Engineer: The target is ATP synthase subunit delta from an unclassified Helicobacter: MVEIVAKKYTKALIASFDDNHLEAFLKDIEKMVGVFGYEKFLDIIHSPYVSKSHKQAFLLELINSNNEKTINFVKLLGENDRFDIIPSLYAGLQAYMSQKSKSYVGLLYLNQKVDPNVVDRIAKALSGRFGVSLEIKQVENPIEGIKLVIDDLGIEISFSRENFLNELKSYVLKAI

The starting minibinder is: SSELAKEIEEFLEEFEEFLEEEEDEEESNKDFDEFGASILEIVLSGDEEEAKELLKELKEKFEKKKAARKQ

Folding the sequences together gives this model.
Amino acid sequence: MVEIVAKKYTKALIASFDDNHLEAFLKDIEKMVGVFGYEKFLDIIHSPYVSKSHKQAFLLELINSNNEKTINFVKLLGENDRFDIIPSLYAGLQAYMSQKSKSYVGLLYLNQKVDPNVVDRIAKALSGRFGVSLEIKQVENPIEGIKLVIDDLGIEISFSRENFLNELKSYVLKAI
Amino acid sequence: SSELAKEIEEFLEEFEEFLEEEEDEEESNKDFDEFGASILEIVLSGDEEEAKELLKELKEKFEKKKAARKQ
Repeated sequence: MVEIVAKKYTKALIASFDDNHLEAFLKDIEKMVGVFGYEKFLDIIHSPYVSKSHKQAFLLELINSNNEKTINFVKLLGENDRFDIIPSLYAGLQAYMSQKSKSYVGLLYLNQKVDPNVVDRIAKALSGRFGVSLEIKQVENPIEGIKLVIDDLGIEISFSRENFLNELKSYVLKAI
Repeated sequence: SSELAKEIEEFLEEFEEFLEEEEDEEESNKDFDEFGASILEIVLSGDEEEAKELLKELKEKFEKKKAARKQ
């Protein structure tokens, strides 16, 4: 159900926005994907005791966007009680933009952002291995681990704070 | 490459211990993110010589971080 609804919204947005507006909008949606990792955010948007207008205001404050298209979209989602589509919507819009630009975007989930030069080097290494143009964006998320996701390339690699020694052994053996 | 894999594993064991010794959870998470991203770079490099050089750089950074904590 969520994926079907997200596809409908994705098609509508593609039809309504030119590529420049869609790219700017997508940066705001990316921020929204990040907040879905916070339990307090999920508690609020799923609560029957929080009004639609308060849910909207909360999300808008967290992403701090001045883009009118983003603001109106968040209000629309709130009125229709559709915040849960945001991760699927991001995936659909990013896939569309990747096909059109022939470049891909990966998400690296961390607790705090790290030196972007390290992240850029990871992107370069993977670009070389897969023969693609790849950018990796850092997403702050209170997870106990590190996760790299590049949906368009079918890549997901993760390791946890508590078990990374064992989890990384298999990657080290395969990569070397 | 068996030698490189063992060297990486030895580093990971030492890093795990370093993280567990830090009582400040926020600082420990910051260290995990910083060094974890660099470990990702190593295992994803796809070239043994590049991985060796990256590991050398990471070990140097790690030793500096350990020294700074003791002060």

All structures and binding changes here are computed predictions, not laboratory measurements.

Binder Glu41, in helix 2, lies against target Arg121 and Ile122 and forms a salt bridge with the arginine. Does the E41D candidate outperform the starting design?

Analyst: No, it is predicted to underperform, so the start remains the incumbent. Asp41 keeps the salt bridge and the Ile122 contact, but seems too short to lie along Arg121.

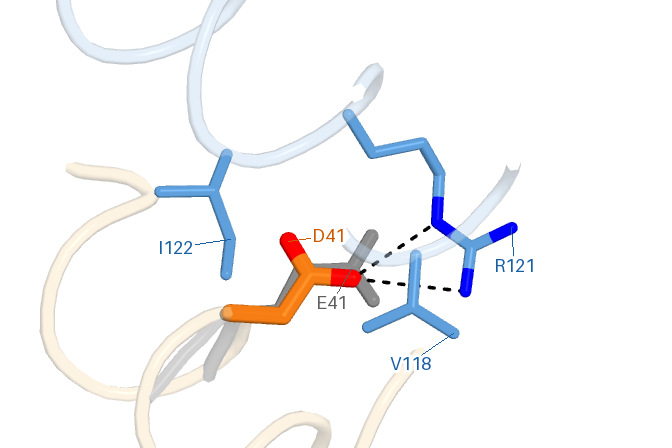
E41D with the old side chain gray, the new one orange, and target Val118, Arg121 and Ile122 blue. Dashes in these pictures mark polar contacts in a single prediction; the text follows the consensus of the predictions, so the two can differ.

Engineer: E41Q keeps that glutamate's length but removes its charge. Does it weaken binding?

Analyst: Yes, predicted binding falls sharply. Gln41 touches target Ile122 but loses Arg121, which pairs with binder Glu57 instead. Both charge and reach appear to matter here, charge more so.

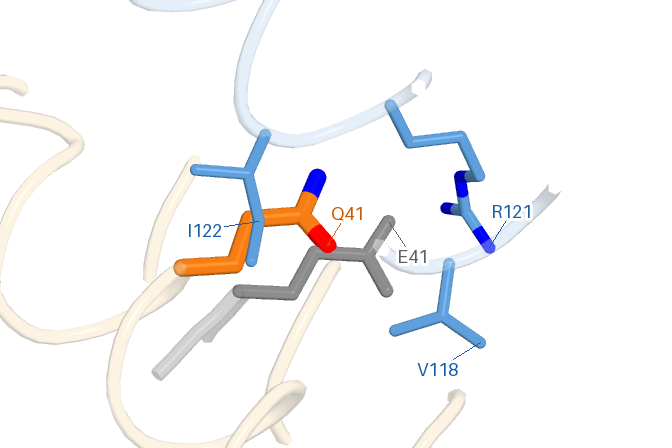
E41Q beside target Val118, Arg121 and Ile122.

Engineer: Binder Gly46, in a loop, only grazes target Arg129. Is G46Y a stronger binder, a weaker one, or no different?

Analyst: A weaker one, by prediction. Tyr46 gains contact with target Ala125, but the loop may need glycine's backbone freedom.

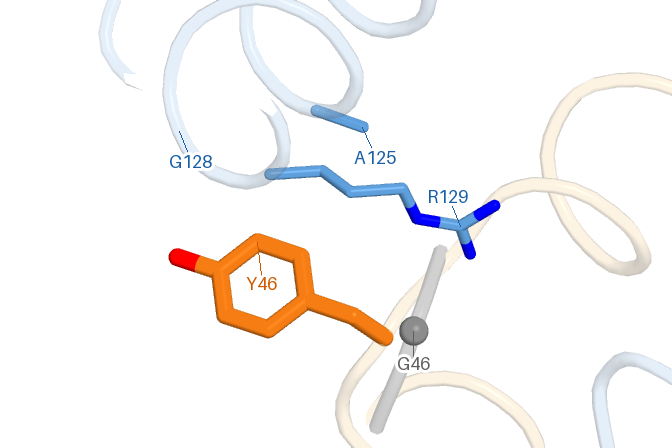
G46Y near target Ala125, Gly128 and Arg129.

Engineer: Binder Glu16, in helix 1, rests against target Phe164. Is the effect of E16Y on affinity positive, negative, or null?

Analyst: Strongly negative, as modelled. Tyr16 merely brushes target Arg161 and Glu162. Although contacts form elsewhere, binder Leu19 loses target Phe164 and binder Phe32 loses target Phe159, suggesting that the bulky ring unsettles nearby packing.

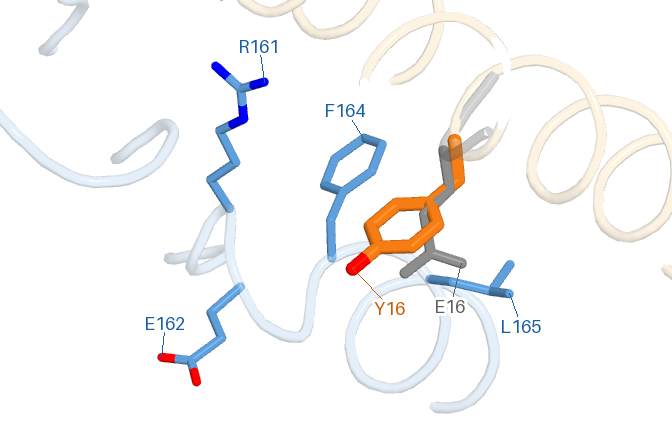
E16Y with target Arg161, Glu162, Phe164 and Leu165.

Engineer: Binder Gly36, in helix 2, hardly reaches target Ile146 and Phe159. Does G36K outperform the incumbent?

Analyst: No, it is expected to bind less well. Lys36 meets both residues and hydrogen-bonds to target Asn111 and the Gly145 backbone. However, it may crowd its neighbors: binder Phe32 loses target Ile146, and binder Asp33 loses target Asn111.

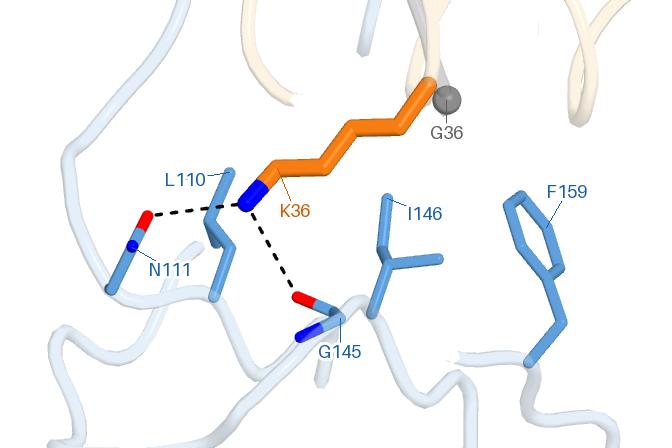
G36K among target Asn111, Gly145, Ile146 and Phe159.

Engineer: Binder Leu40, in helix 2, sits against target strand residues Ile157 and Phe159. Does L40I weaken binding?

Analyst: Yes, the predicted loss is large. Ile40 keeps Phe159 but trades Ile157 for target Ile146, while binder helix 1 loses contacts with target Phe164, Lys169 and Val172. Branching nearer the backbone may shift how the whole binder sits.

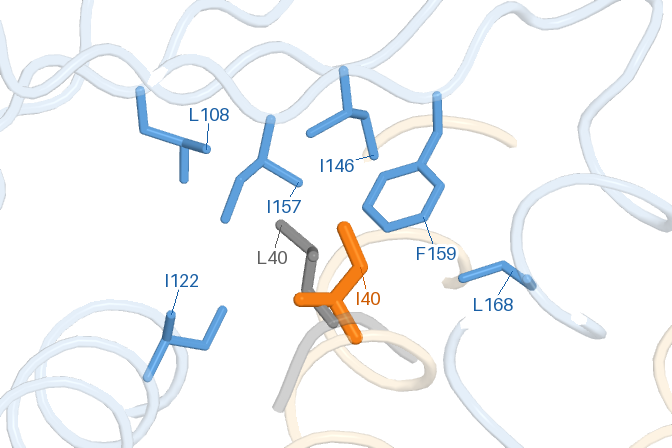
L40I with target Ile146, Ile157 and Phe159.

Engineer: Binder Leu19, in helix 1, touches target Arg161 and Phe164. Where does L19E belong: stronger, weaker, or unchanged?

Analyst: Much weaker, in the prediction. Glu19 forms a salt bridge with Arg161, which apparently cannot replace leucine's nonpolar packing.

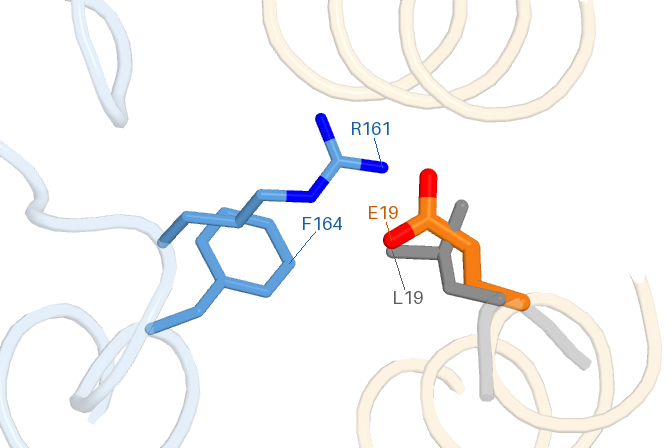
L19E beside target Arg161 and Phe164.

Engineer: E16V puts a small hydrophobic side chain where binder Glu16 meets target Phe164. Is its effect positive, negative, or null?

Analyst: The computed effect is negative. Val16 touches target Phe164 and Leu165, but binder Leu12 loses Phe164, and binder Glu9 loses its salt bridge to target Lys169. Valine's low helix propensity may contribute.

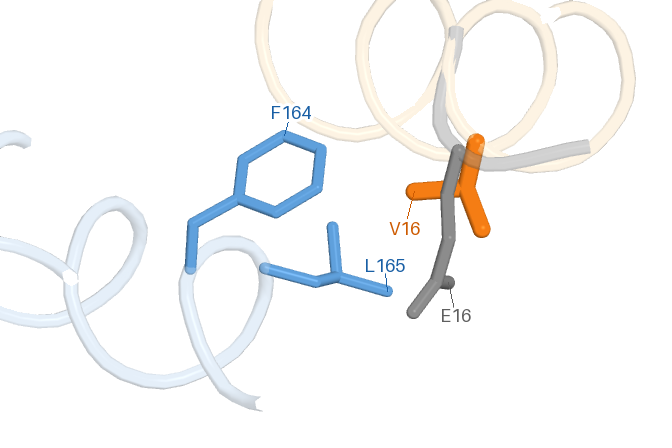
E16V beside target Phe164 and Leu165.

Engineer: Binder Phe32, in helix 2, nestles among target Gly145, Ile146, Phe159, Arg161 and Phe164. Does F32L beat the incumbent?

Analyst: No, its predicted binding is weaker. Leu32 no longer reaches Ile146 or Phe159, so it probably underfills this largely hydrophobic pocket.

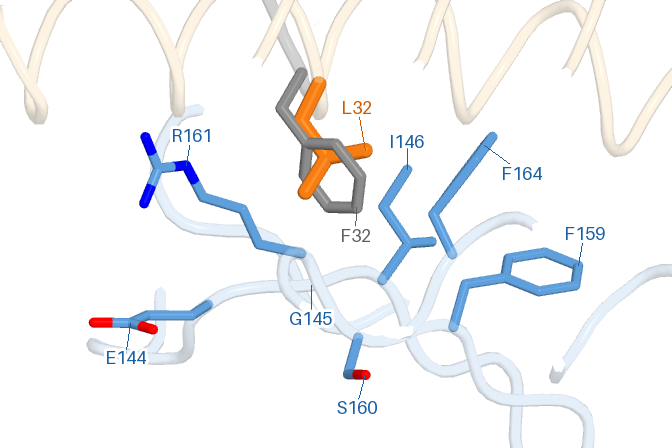
F32L among target Gly145, Ile146, Phe159, Arg161 and Phe164.

Engineer: Binder Val43, in helix 2, leans on target Tyr171. Does V43L weaken binding?

Analyst: No, it is predicted to strengthen it, and this candidate becomes the incumbent. Leu43 keeps Tyr171 and adds target Val172, its extra length likely covering more of that helix's nonpolar face.

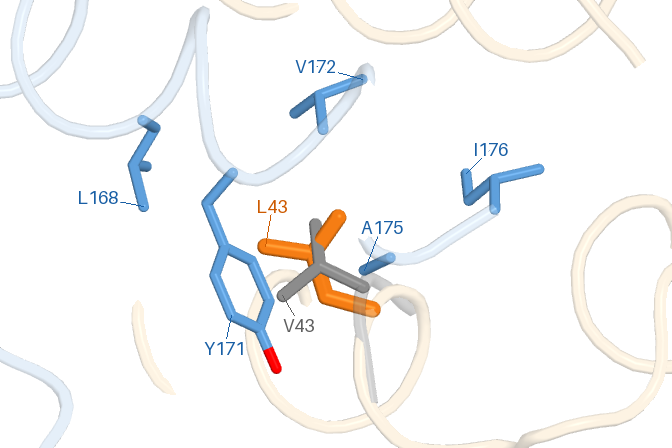
V43L with target Tyr171, Val172 and Ala175.

Engineer: In this incumbent, binder Phe32 occupies the same pocket and also touches target Ser160. Does F32R count as stronger, weaker, or unchanged?

Analyst: Far weaker, as computed. No reliable bound arrangement emerges, so the new contacts are unknown. Burying a charge where the ring meets target Ile146 and Phe159 is plausibly costly.

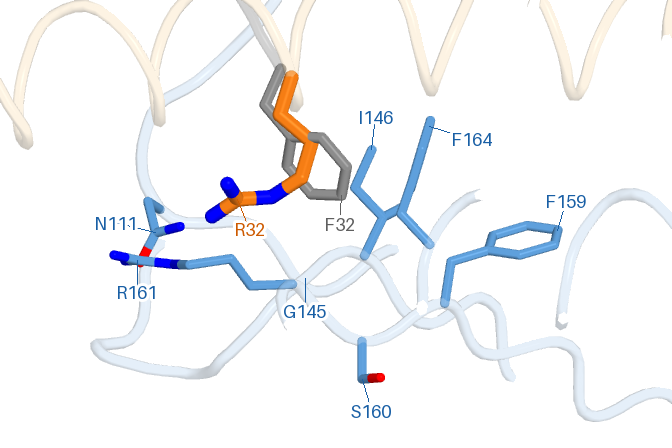
F32R with target Ile146, Phe159, Ser160, Arg161 and Phe164.

Engineer: Binder Asp33, in helix 2, touches target Asn111 and hydrogen-bonds to the backbone there and at Gln112. Is the effect of D33L positive, negative, or null?

Analyst: Positive for predicted affinity, so D33L joins V43L in the incumbent. Leu33 settles against target Leu110, Gln112 and Ile146, while binder Asn29 switches its hydrogen bond from target Arg161 to Asn111. Burying nonpolar surface seems worth more than aspartate's hydrogen bonds.

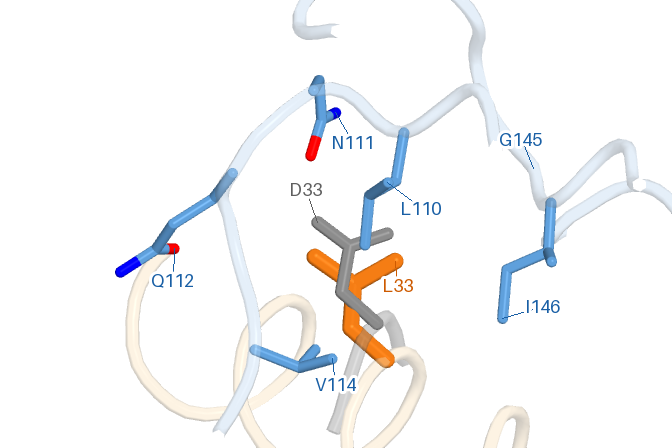
D33L among target Leu110, Asn111, Gln112 and Ile146.

Engineer: Binder Ser45, at the end of helix 2, has no consistent target contact. Does S45V outperform the incumbent?

Analyst: No, they are predicted to perform alike, and serine stays. Val45 meets target Ala125, target Ile122 passes from binder Glu41 to Leu40, and binder Glu57 pairs with target Arg121, apparently without net benefit.

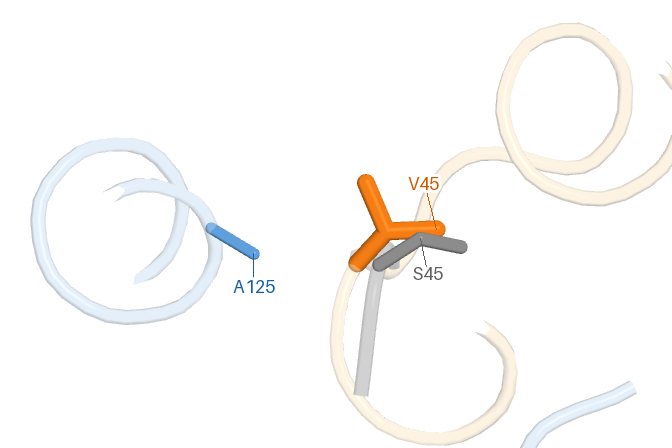
S45V beside target Ala125.

Engineer: E16M places a flexible nonpolar chain where binder Glu16 contacts target Phe164. Does this mutation weaken binding?

Analyst: Yes, modelled binding drops. Met16 touches target Phe164 and Leu165, but despite gains elsewhere, binder Ile8, Leu12 and Leu19 lose target Val172, Leu165 and Phe164, respectively. Like tyrosine and valine, methionine seems to disturb the packing of helix 1.

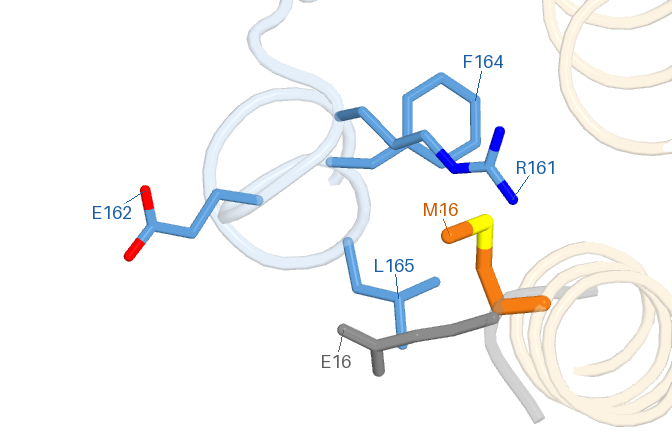
E16M with target Arg161, Glu162, Phe164 and Leu165.

Engineer: Binder Glu9, in helix 1, now only skims target Leu165 and Lys169. Is E9L stronger, weaker, or unchanged?

Analyst: Unchanged in predicted binding, so the incumbent stands. Leu9 contacts target Lys169 and Val172, but binder Leu43 loses a contact with target Ala175, perhaps cancelling the gain.

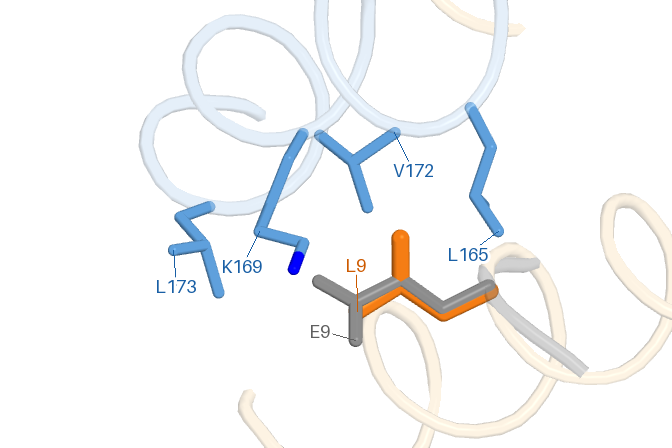
E9L near target Leu165, Lys169 and Val172.

Engineer: Which design comes out best overall?

Analyst: The one carrying V43L and D33L, which has a confidently modelled interface and is predicted to bind better than the start: SSELAKEIEEFLEEFEEFLEEEEDEEESNKDFLEFGASILEILLSGDEEEAKELLKELKEKFEKKKAARKQ

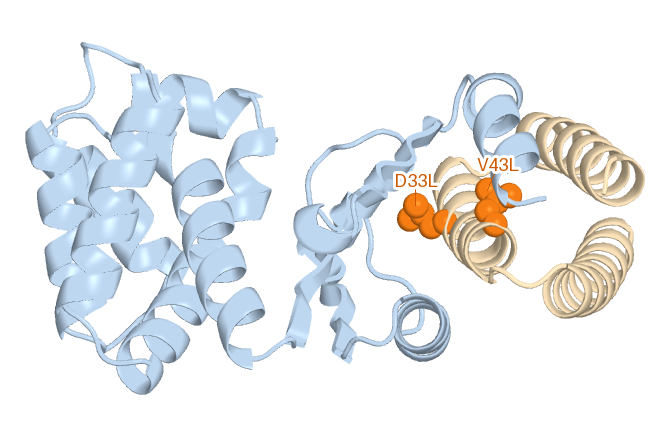
The final complex, with the target pale blue, the binder pale orange, and the D33L and V43L side chains as orange spheres.

Engineer: What does this target want from a binder?

Analyst: The predictions favor a broad hydrophobic face with a few well-placed polar groups. On binder helix 2, that means aromatic Phe32 in the pocket around target Ile146, Phe159 and Phe164, plus several leucines: Leu33 against target Leu110 and Ile146, Leu40 against target Ile157 and Phe159, and Leu43 against target Tyr171, Val172 and Ala175. Binder Glu41 supplies the charge and reach for target Arg121.

On binder helix 1, they favor keeping Glu16 and Leu19 beside target Phe164. Binder Leu4, Ile8, Leu12, Phe15 and Leu44 add further nonpolar contacts, though no mutation tests them.

They argue against shrinking binder Phe32, putting a charge in place of Phe32 or Leu19, swapping Leu40 for isoleucine, shortening or neutralizing Glu41, making Glu16 hydrophobic, or placing large side chains at Gly36 and Gly46. New contacts appear to help most when they bury nonpolar target surface and leave the neighboring packing intact.